Recognition of a bacterial DUF2442 protein by a nanobody

The starting design was a nanobody directed at a bacterial DUF2442 domain-containing protein.

Target: MRLVRIREARPLNDYRVQLTLTDGRVVERDLVPLLAGPVFEEIRNDEARFREMRVEGGTLVWPTGADLCPDVLIWGGLPPSDAASDAA

Starting design: QWQLVESGGGLVQAGGSLRLSCTASGFTLSIYNTGWYRQTAGNEREWVAFINFFGRIYYADSVKGRFTISRDNAKNTVYLQMNSLKPEDTAVYYCATEVLEGRRFYKYWGQGTPVTVSS

Here is the predicted structure of the unmutated complex.
Amino acid sequence: MRLVRIREARPLNDYRVQLTLTDGRVVERDLVPLLAGPVFEEIRNDEARFREMRVEGGTLVWPTGADLCPDVLIWGGLPPSDAASDAA
Amino acid sequence: QWQLVESGGGLVQAGGSLRLSCTASGFTLSIYNTGWYRQTAGNEREWVAFINFFGRIYYADSVKGRFTISRDNAKNTVYLQMNSLKPEDTAVYYCATEVLEGRRFYKYWGQGTPVTVSS
Repeated sequence: MRLVRIREARPLNDYRVQLTLTDGRVVERDLVPLLAGPVFEEIRNDEARFREMRVEGGTLVWPTGADLCPDVLIWGGLPPSDAASDAA
Repeated sequence: QWQLVESGGGLVQAGGSLRLSCTASGFTLSIYNTGWYRQTAGNEREWVAFINFFGRIYYADSVKGRFTISRDNAKNTVYLQMNSLKPEDTAVYYCATEVLEGRRFYKYWGQGTPVTVSS
């Protein structure tokens, strides 16, 4: 099974993003819950900085050096192979 | 009431190691975002290490390769393992949990634990 990754990202309003995945799906995500911690402070407090996102290595990266785990963006949680037994 | 309590600070020689602990009471750490900060006199607190609710870990450049953050969910505790300590690591170390309330993050702070690294 080929690993699903992010091919393309288009920032939307209110810290949302449209993601085009390597399997052809297009999904929309609210990123606010993921922008936790000091590495994201500039990004979560300024939509212009948020819109500077790029896709690198199959995930989202910002010029500040912040990045997100691609599995969280694609699956909204744990990867499918491990999530079924640990889901509560 | 929500509390964070740091421990494990002290005096250590340069090149040595310390392990800091941050234990939460009144809430479950693992469903929130937690990190370590440090502060020297007259300066703003500076971020050191951070672990979010899905387990992604980030480090400040000044500590990469020397410090390790980890979480023990059974003990409701976050650790900071500090190796290869330098005198410039001398600071009061604080634990903070970020909680999303509505669409904004709020920080809940511990009391701090002092670390002194002697040359």

All structures and outcomes described here were computed, and none was confirmed by experiment. Numbering runs sequentially along each chain, not by an antibody scheme.

The nanobody sat over the target's largely nonpolar stretch from Val32 to Val39. Aromatic residues of CDR2 lay against target Leu34, Pro38 and Val39, while CDR3 covered Val32 and Pro33. Around this patch, salt bridges reached target Asp14, Asp30, Glu41, Arg44 and Asp67.

1. The first candidate changed binder Arg103 to Lys. This CDR3 arginine paired with target Asp14 and Asp30, hydrogen-bonded to the Asp14 backbone and rested on Val32. Binding was predicted to be looser than in the starting design. Lysine only grazed Asp14 and Val32, suggesting that charge alone could not replace arginine's reach and multiple hydrogen-bond donors.

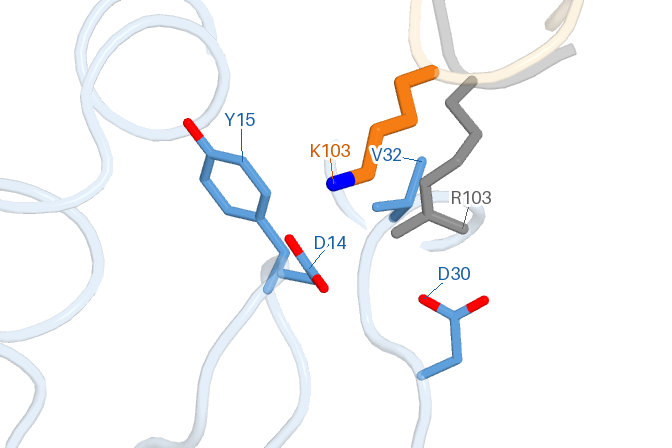
Arg103 to Lys, with the old side chain gray, the new one orange, and target Asp14, Tyr15, Asp30 and Val32 blue. Each close-up shows one of several predicted models, with close polar atoms joined by dashes; the text follows the consensus of the predictions, so the two can differ.

2. Phe53 to Trp and Phe54 to Tyr altered two CDR2 rings lying on target Leu34, the second also on Val72. Together they improved the modelled grip, and this candidate became the working design. Both retained their packing and added hydrogen bonds to the target backbone, Trp53 at Pro33 and Tyr54 at Leu34. Tyr54 also reached target Cys69. The added bonds may have helped, though the two contributions were not separated.

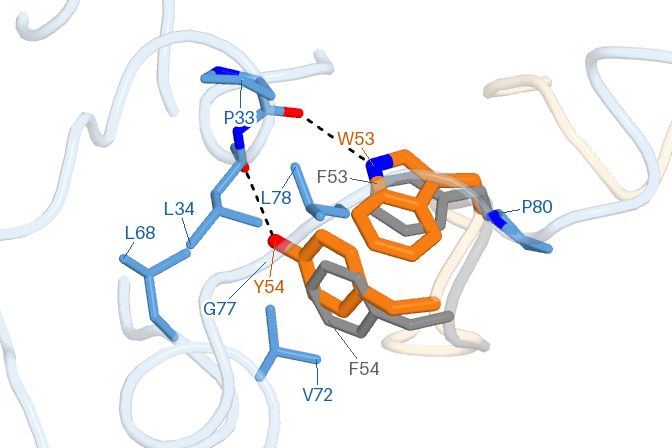
Phe53 to Trp and Phe54 to Tyr, near target Pro33, Leu34 and Val72.

3. Thr28 to Ile, at a CDR1 position without lasting target contact, accompanied Arg103 to Tyr, at the residue bridging the two target aspartates. The pair was predicted to disfavor complex formation. Ile28 stayed clear of the target and Tyr103 merely brushed Val32, so the lost salt bridges were the likely cause.

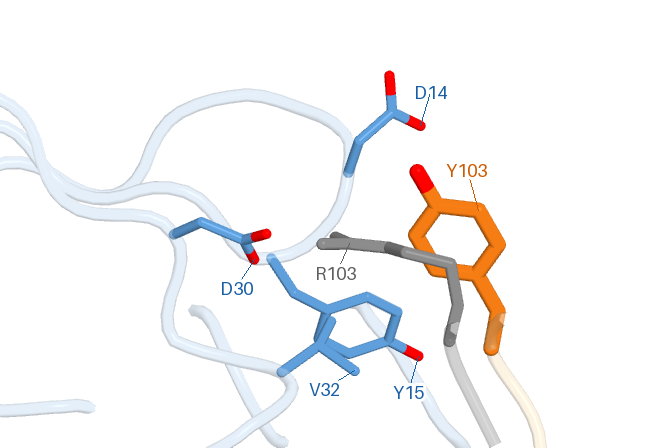
Arg103 to Tyr, near target Asp14, Asp30 and Val32.

4. Trp53 to Ser replaced the ring at target Pro33 and Leu34, while Leu100 to Trp enlarged a CDR3 residue touching Val32 and Pro33. Predicted binding was far looser than in the working design. The nanobody could not be placed reliably, leaving no contacts to explain the result.

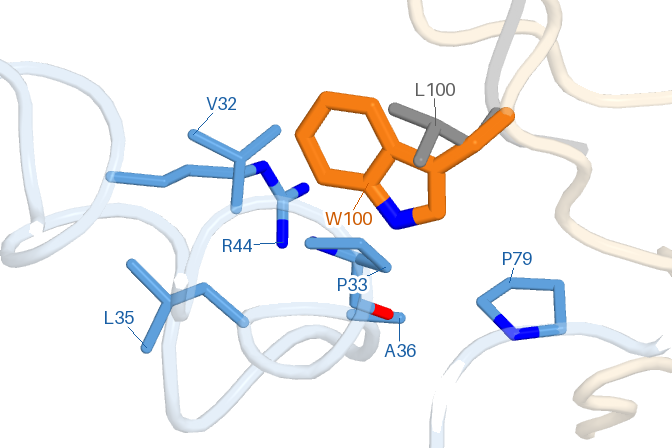
Leu100 to Trp, near target Val32, Pro33 and Leu35.

5. Asn33 to Ala shortened a CDR1 side chain resting on target Ala36. The substitution improved the computed grip and was kept. Alanine made little contact itself, but binder Asn52 gained a hydrogen bond to the Ala36 backbone, and framework Tyr37 met target Pro38. The smaller residue probably let its neighbors settle closer.

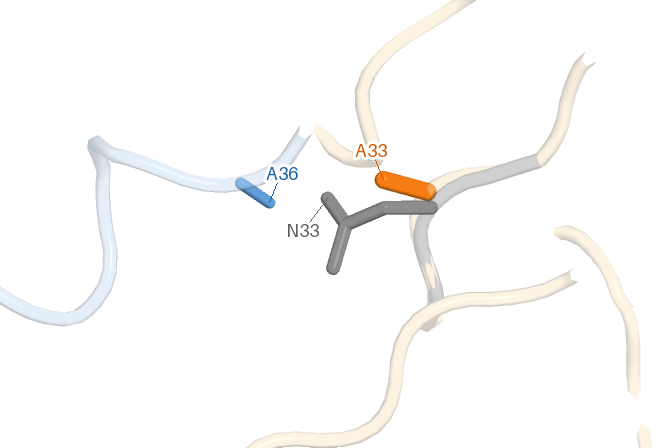
Asn33 to Ala, beside target Ala36.

6. Glu98 to Leu replaced a CDR3 residue that paired with target Arg44 and hydrogen-bonded to the Gly37 backbone, albeit near the like-charged Glu41. It was predicted to disfavor complex formation strongly. Leucine lay against Ala36 and Gly37, but the nanobody shifted, pulling its Tyr37 off target Pro38 and its Leu100 off Val32. Glutamate's polar bonds apparently outweighed any repulsion.

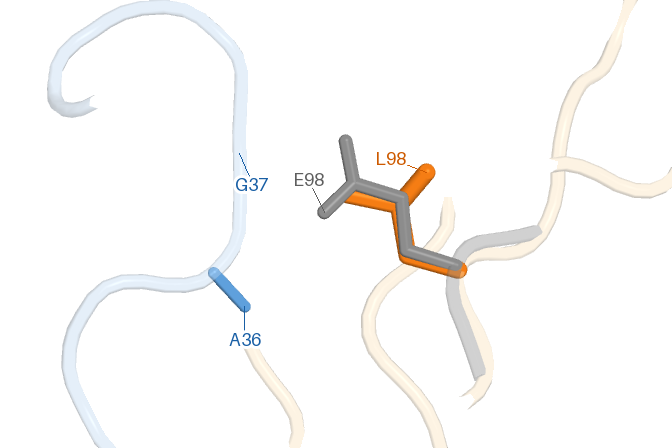
Glu98 to Leu, beside target Ala36 and Gly37.

7. Ile57 to Thr, at a CDR2 position lacking stable contact, was combined with Arg103 to Tyr, again replacing the partner of target Asp14 and Asp30. This candidate was expected to bind far more loosely than the working design. Neither new residue engaged the target, and the pose moved, parting binder Tyr37 from Pro38. Losing the arginine's anchorage was again the likely explanation, although Thr57 may have contributed.

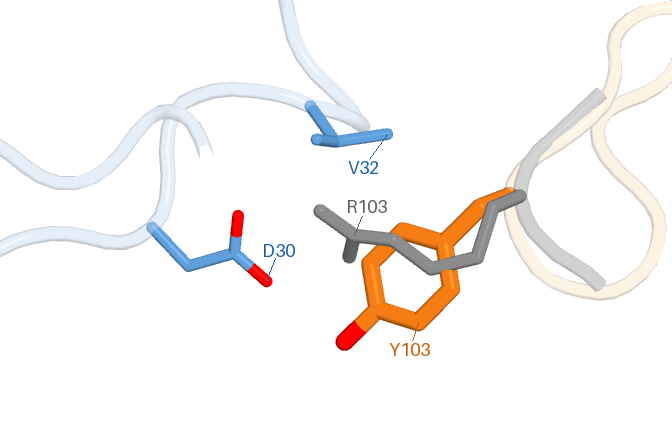
Arg103 to Tyr, with target Asp30 and Val32.

8. Asn52 to Ile replaced the CDR2 partner of the target's Ala36 backbone, and Leu100 to Ile reshaped the residue on Val32 and Pro33. Grafting both onto the working design loosened its predicted grip. Ile100 additionally reached target Leu35 and Ala36, but Ile52 made scant contact. The shifted pose gained packing around target Pro79 and Pro80 while losing some at Gly37 and Pro38, along with binder Trp53's bond to Pro33. The new packing seemingly did not repay the lost hydrogen bonds.

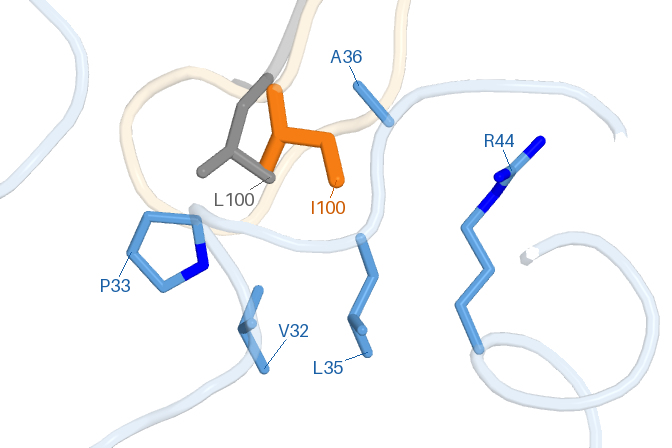
Leu100 to Ile, near target Val32, Pro33, Leu35 and Ala36.

9. Phe50 to Gln exchanged a CDR2 ring lying over target Gly37 and Pro38 for an amide. Modelled complex formation was essentially unaffected, and the working design stood. Gln50 kept that packing and hydrogen-bonded to the target backbone at Ala36 and Val39. However, the pose shifted and binder Asn52, Trp53 and Tyr54 lost their bonds to that backbone, so gains and losses may have cancelled.

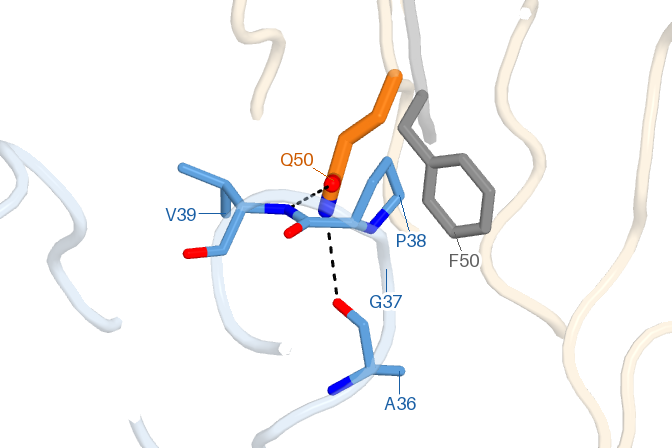
Phe50 to Gln, beside target Ala36 through Val39.

10. Phe50 to Asn and Asn52 to Ile changed both the ring over target Gly37 and Pro38 and the amide bonded to Ala36. Binding was computed to be looser than in the working design. Asn50 touched only Pro38, and Ile52 only Ala36. Asparagine was probably too short to reach the backbone as glutamine had, and isoleucine's side chain cannot form hydrogen bonds.

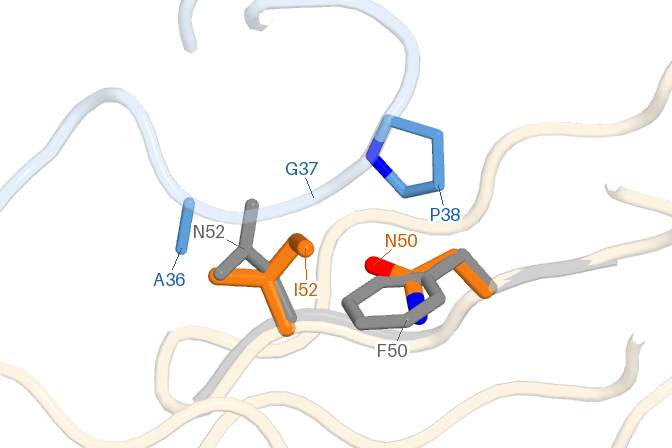
Phe50 to Asn and Asn52 to Ile, beside target Ala36, Gly37 and Pro38.

11. Leu29 to Gly, at a CDR1 position with no persistent contact, was paired with Phe50 to Gln, over target Gly37 and Pro38. The combination improved the predicted grip, and both were carried forward. Gln50 again bonded to Ala36 and Val39, but in this shifted pose binder Asn52, Trp53 and Tyr54 kept their hydrogen bonds, and binder Tyr32 met target Pro33. Since Gln50 alone had been neutral, Gly29, itself out of contact, may have let CDR1 flex to accommodate it.

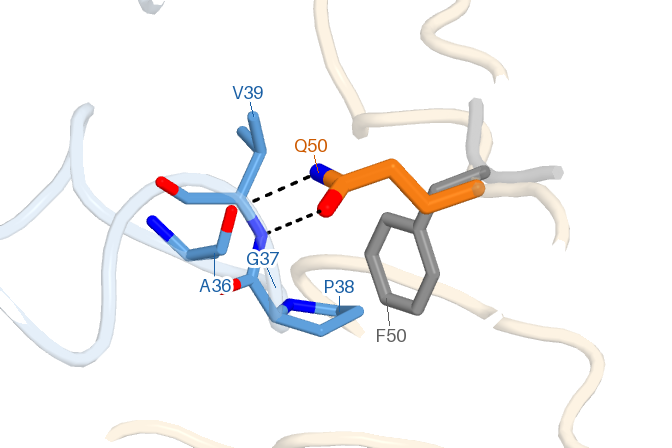
Phe50 to Gln, with target Ala36, Gly37, Pro38 and Val39.

12. Trp53 to Tyr replaced an indole that was bonded to the target's Pro33 backbone and now lay against Leu34 and the loop from Gly77 to Pro80. Predicted complex formation was about the same, and tryptophan stayed. Tyr53 held no lasting contact, so the contacts did not explain the tie; perhaps the indole contributed less than its footprint suggested.

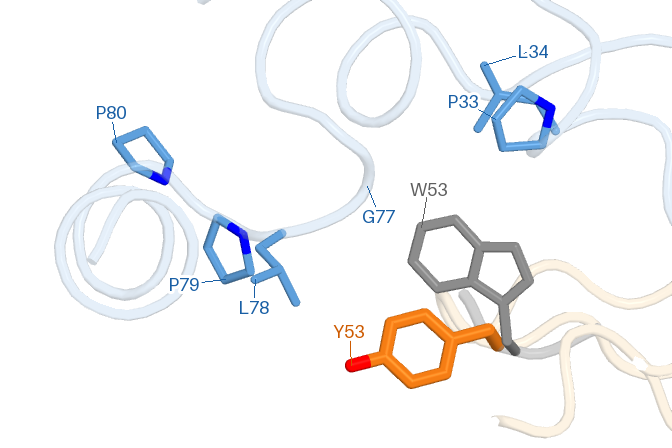
Trp53 to Tyr, with target Pro33, Leu34 and Gly77 through Pro80.

13. Phe105 to Glu put a charge where a CDR3 ring had nestled among target Val32, Pro33, Leu35, Ala36 and Arg44. The candidate was predicted to bind far more loosely. Glu105 paired with Arg44 and bonded to the Gly37 backbone, but the nonpolar contacts vanished, as did binder Lys107's salt bridge to target Glu41. Polar bonds were apparently a poor exchange for covering this hydrophobic patch.

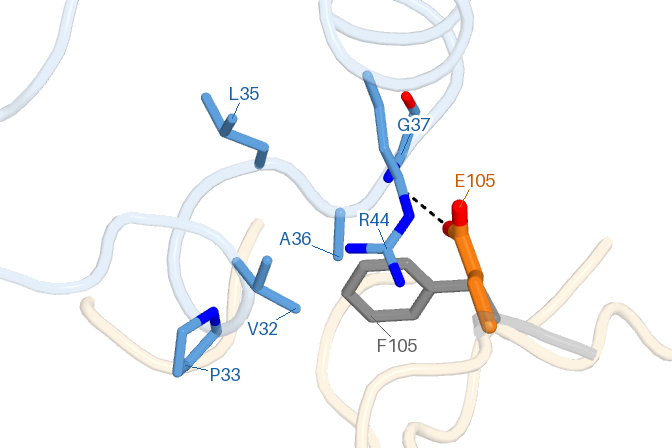
Phe105 to Glu, near target Val32, Pro33, Leu35 and Arg44.

14. Tyr54 to Ile replaced a ring bonded to the target's Leu34 backbone and touching Leu68 and Val72, while Phe105 to Gln replaced the ring on the hydrophobic patch. Together they greatly loosened the modelled grip. No dependable pose emerged, so neither could be singled out, though the result fitted a preference for phenylalanine at position 105.

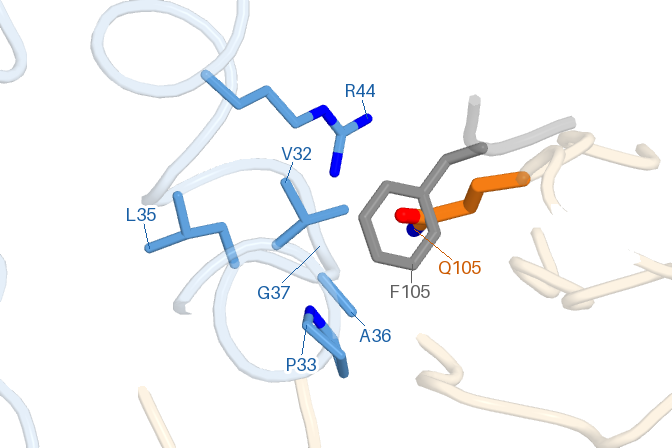
Phe105 to Gln, overlaid near target Val32, Pro33, Leu35 and Arg44.

15. Trp53 to Val shrank the residue between target Leu34 and the Gly77 loop, and Glu98 to Gln neutralized the partner of target Arg44. The pair was expected to disfavor complex formation strongly. Val53 fell out of contact, while Gln98 hydrogen-bonded to target Gly37, Glu41 and Arg44. The pose shifted, and binder Asn52 and Tyr54 lost their bonds to the target backbone. Given the results with Leu98 and Tyr53, the missing salt bridge was the likelier cause.

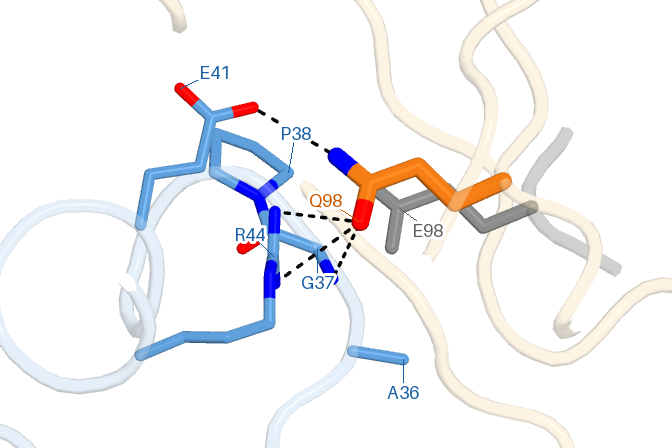
Glu98 to Gln, near target Gly37, Glu41 and Arg44.

16. Tyr54 to Arg altered the ring against target Leu34, Leu68 and Val72, and Glu98 to Ala truncated the partner of Gly37 and Arg44. Predicted binding was far looser than in the working design. With no trustworthy pose, the cause remained uncertain, but placing charge on a nonpolar surface and removing a salt bridge were both plausible costs.

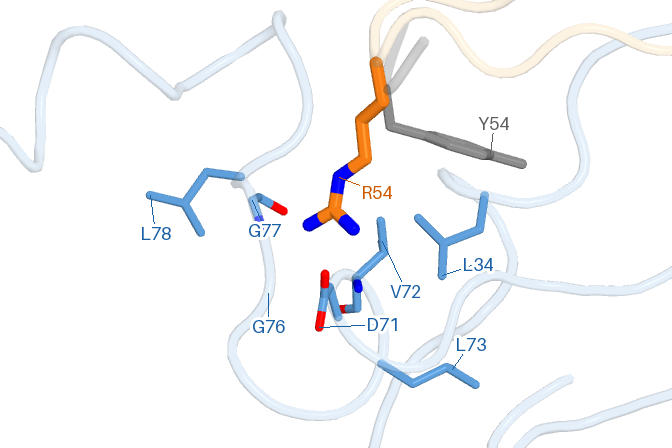
Tyr54 to Arg, overlaid near target Leu34, Asp71 and Val72.

The best design was candidate 11, predicted to bind far better than the start. It carried Leu29 to Gly, Asn33 to Ala, Phe50 to Gln, Phe53 to Trp and Phe54 to Tyr.

Final design: QWQLVESGGGLVQAGGSLRLSCTASGFTGSIYATGWYRQTAGNEREWVAQINWYGRIYYADSVKGRFTISRDNAKNTVYLQMNSLKPEDTAVYYCATEVLEGRRFYKYWGQGTPVTVSS

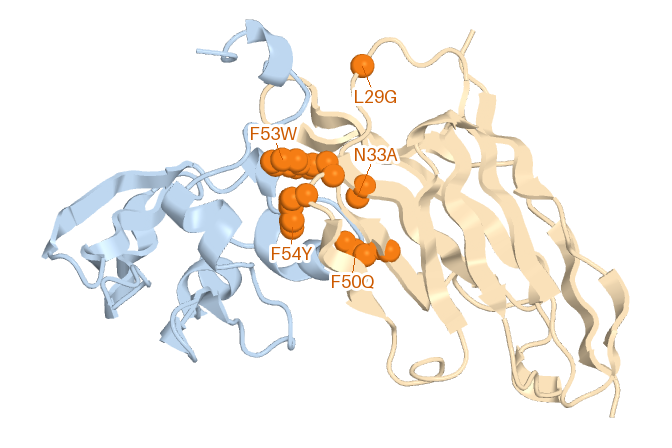
The final complex, with the target pale blue, the binder pale orange and the substituted side chains as orange spheres.

Against this target, the predictions favored a binder that covered the stretch from Val32 to Val39 while hydrogen-bonding to its backbone. In the binder's CDR2, that meant amides at positions 50 and 52 and a ring bearing a donor at 54, while 53 accepted either tryptophan or tyrosine. Small CDR1 residues appeared to help the fit: alanine at 33, and glycine at 29 when paired with Gln50. In CDR3, the predictions favored Phe105 on the hydrophobic patch, Glu98 opposite target Arg44, and Arg103 opposite target Asp14 and Asp30. They argued against neutralizing position 98, making 105 polar, giving up the amide at 52, or replacing Arg103 even with lysine.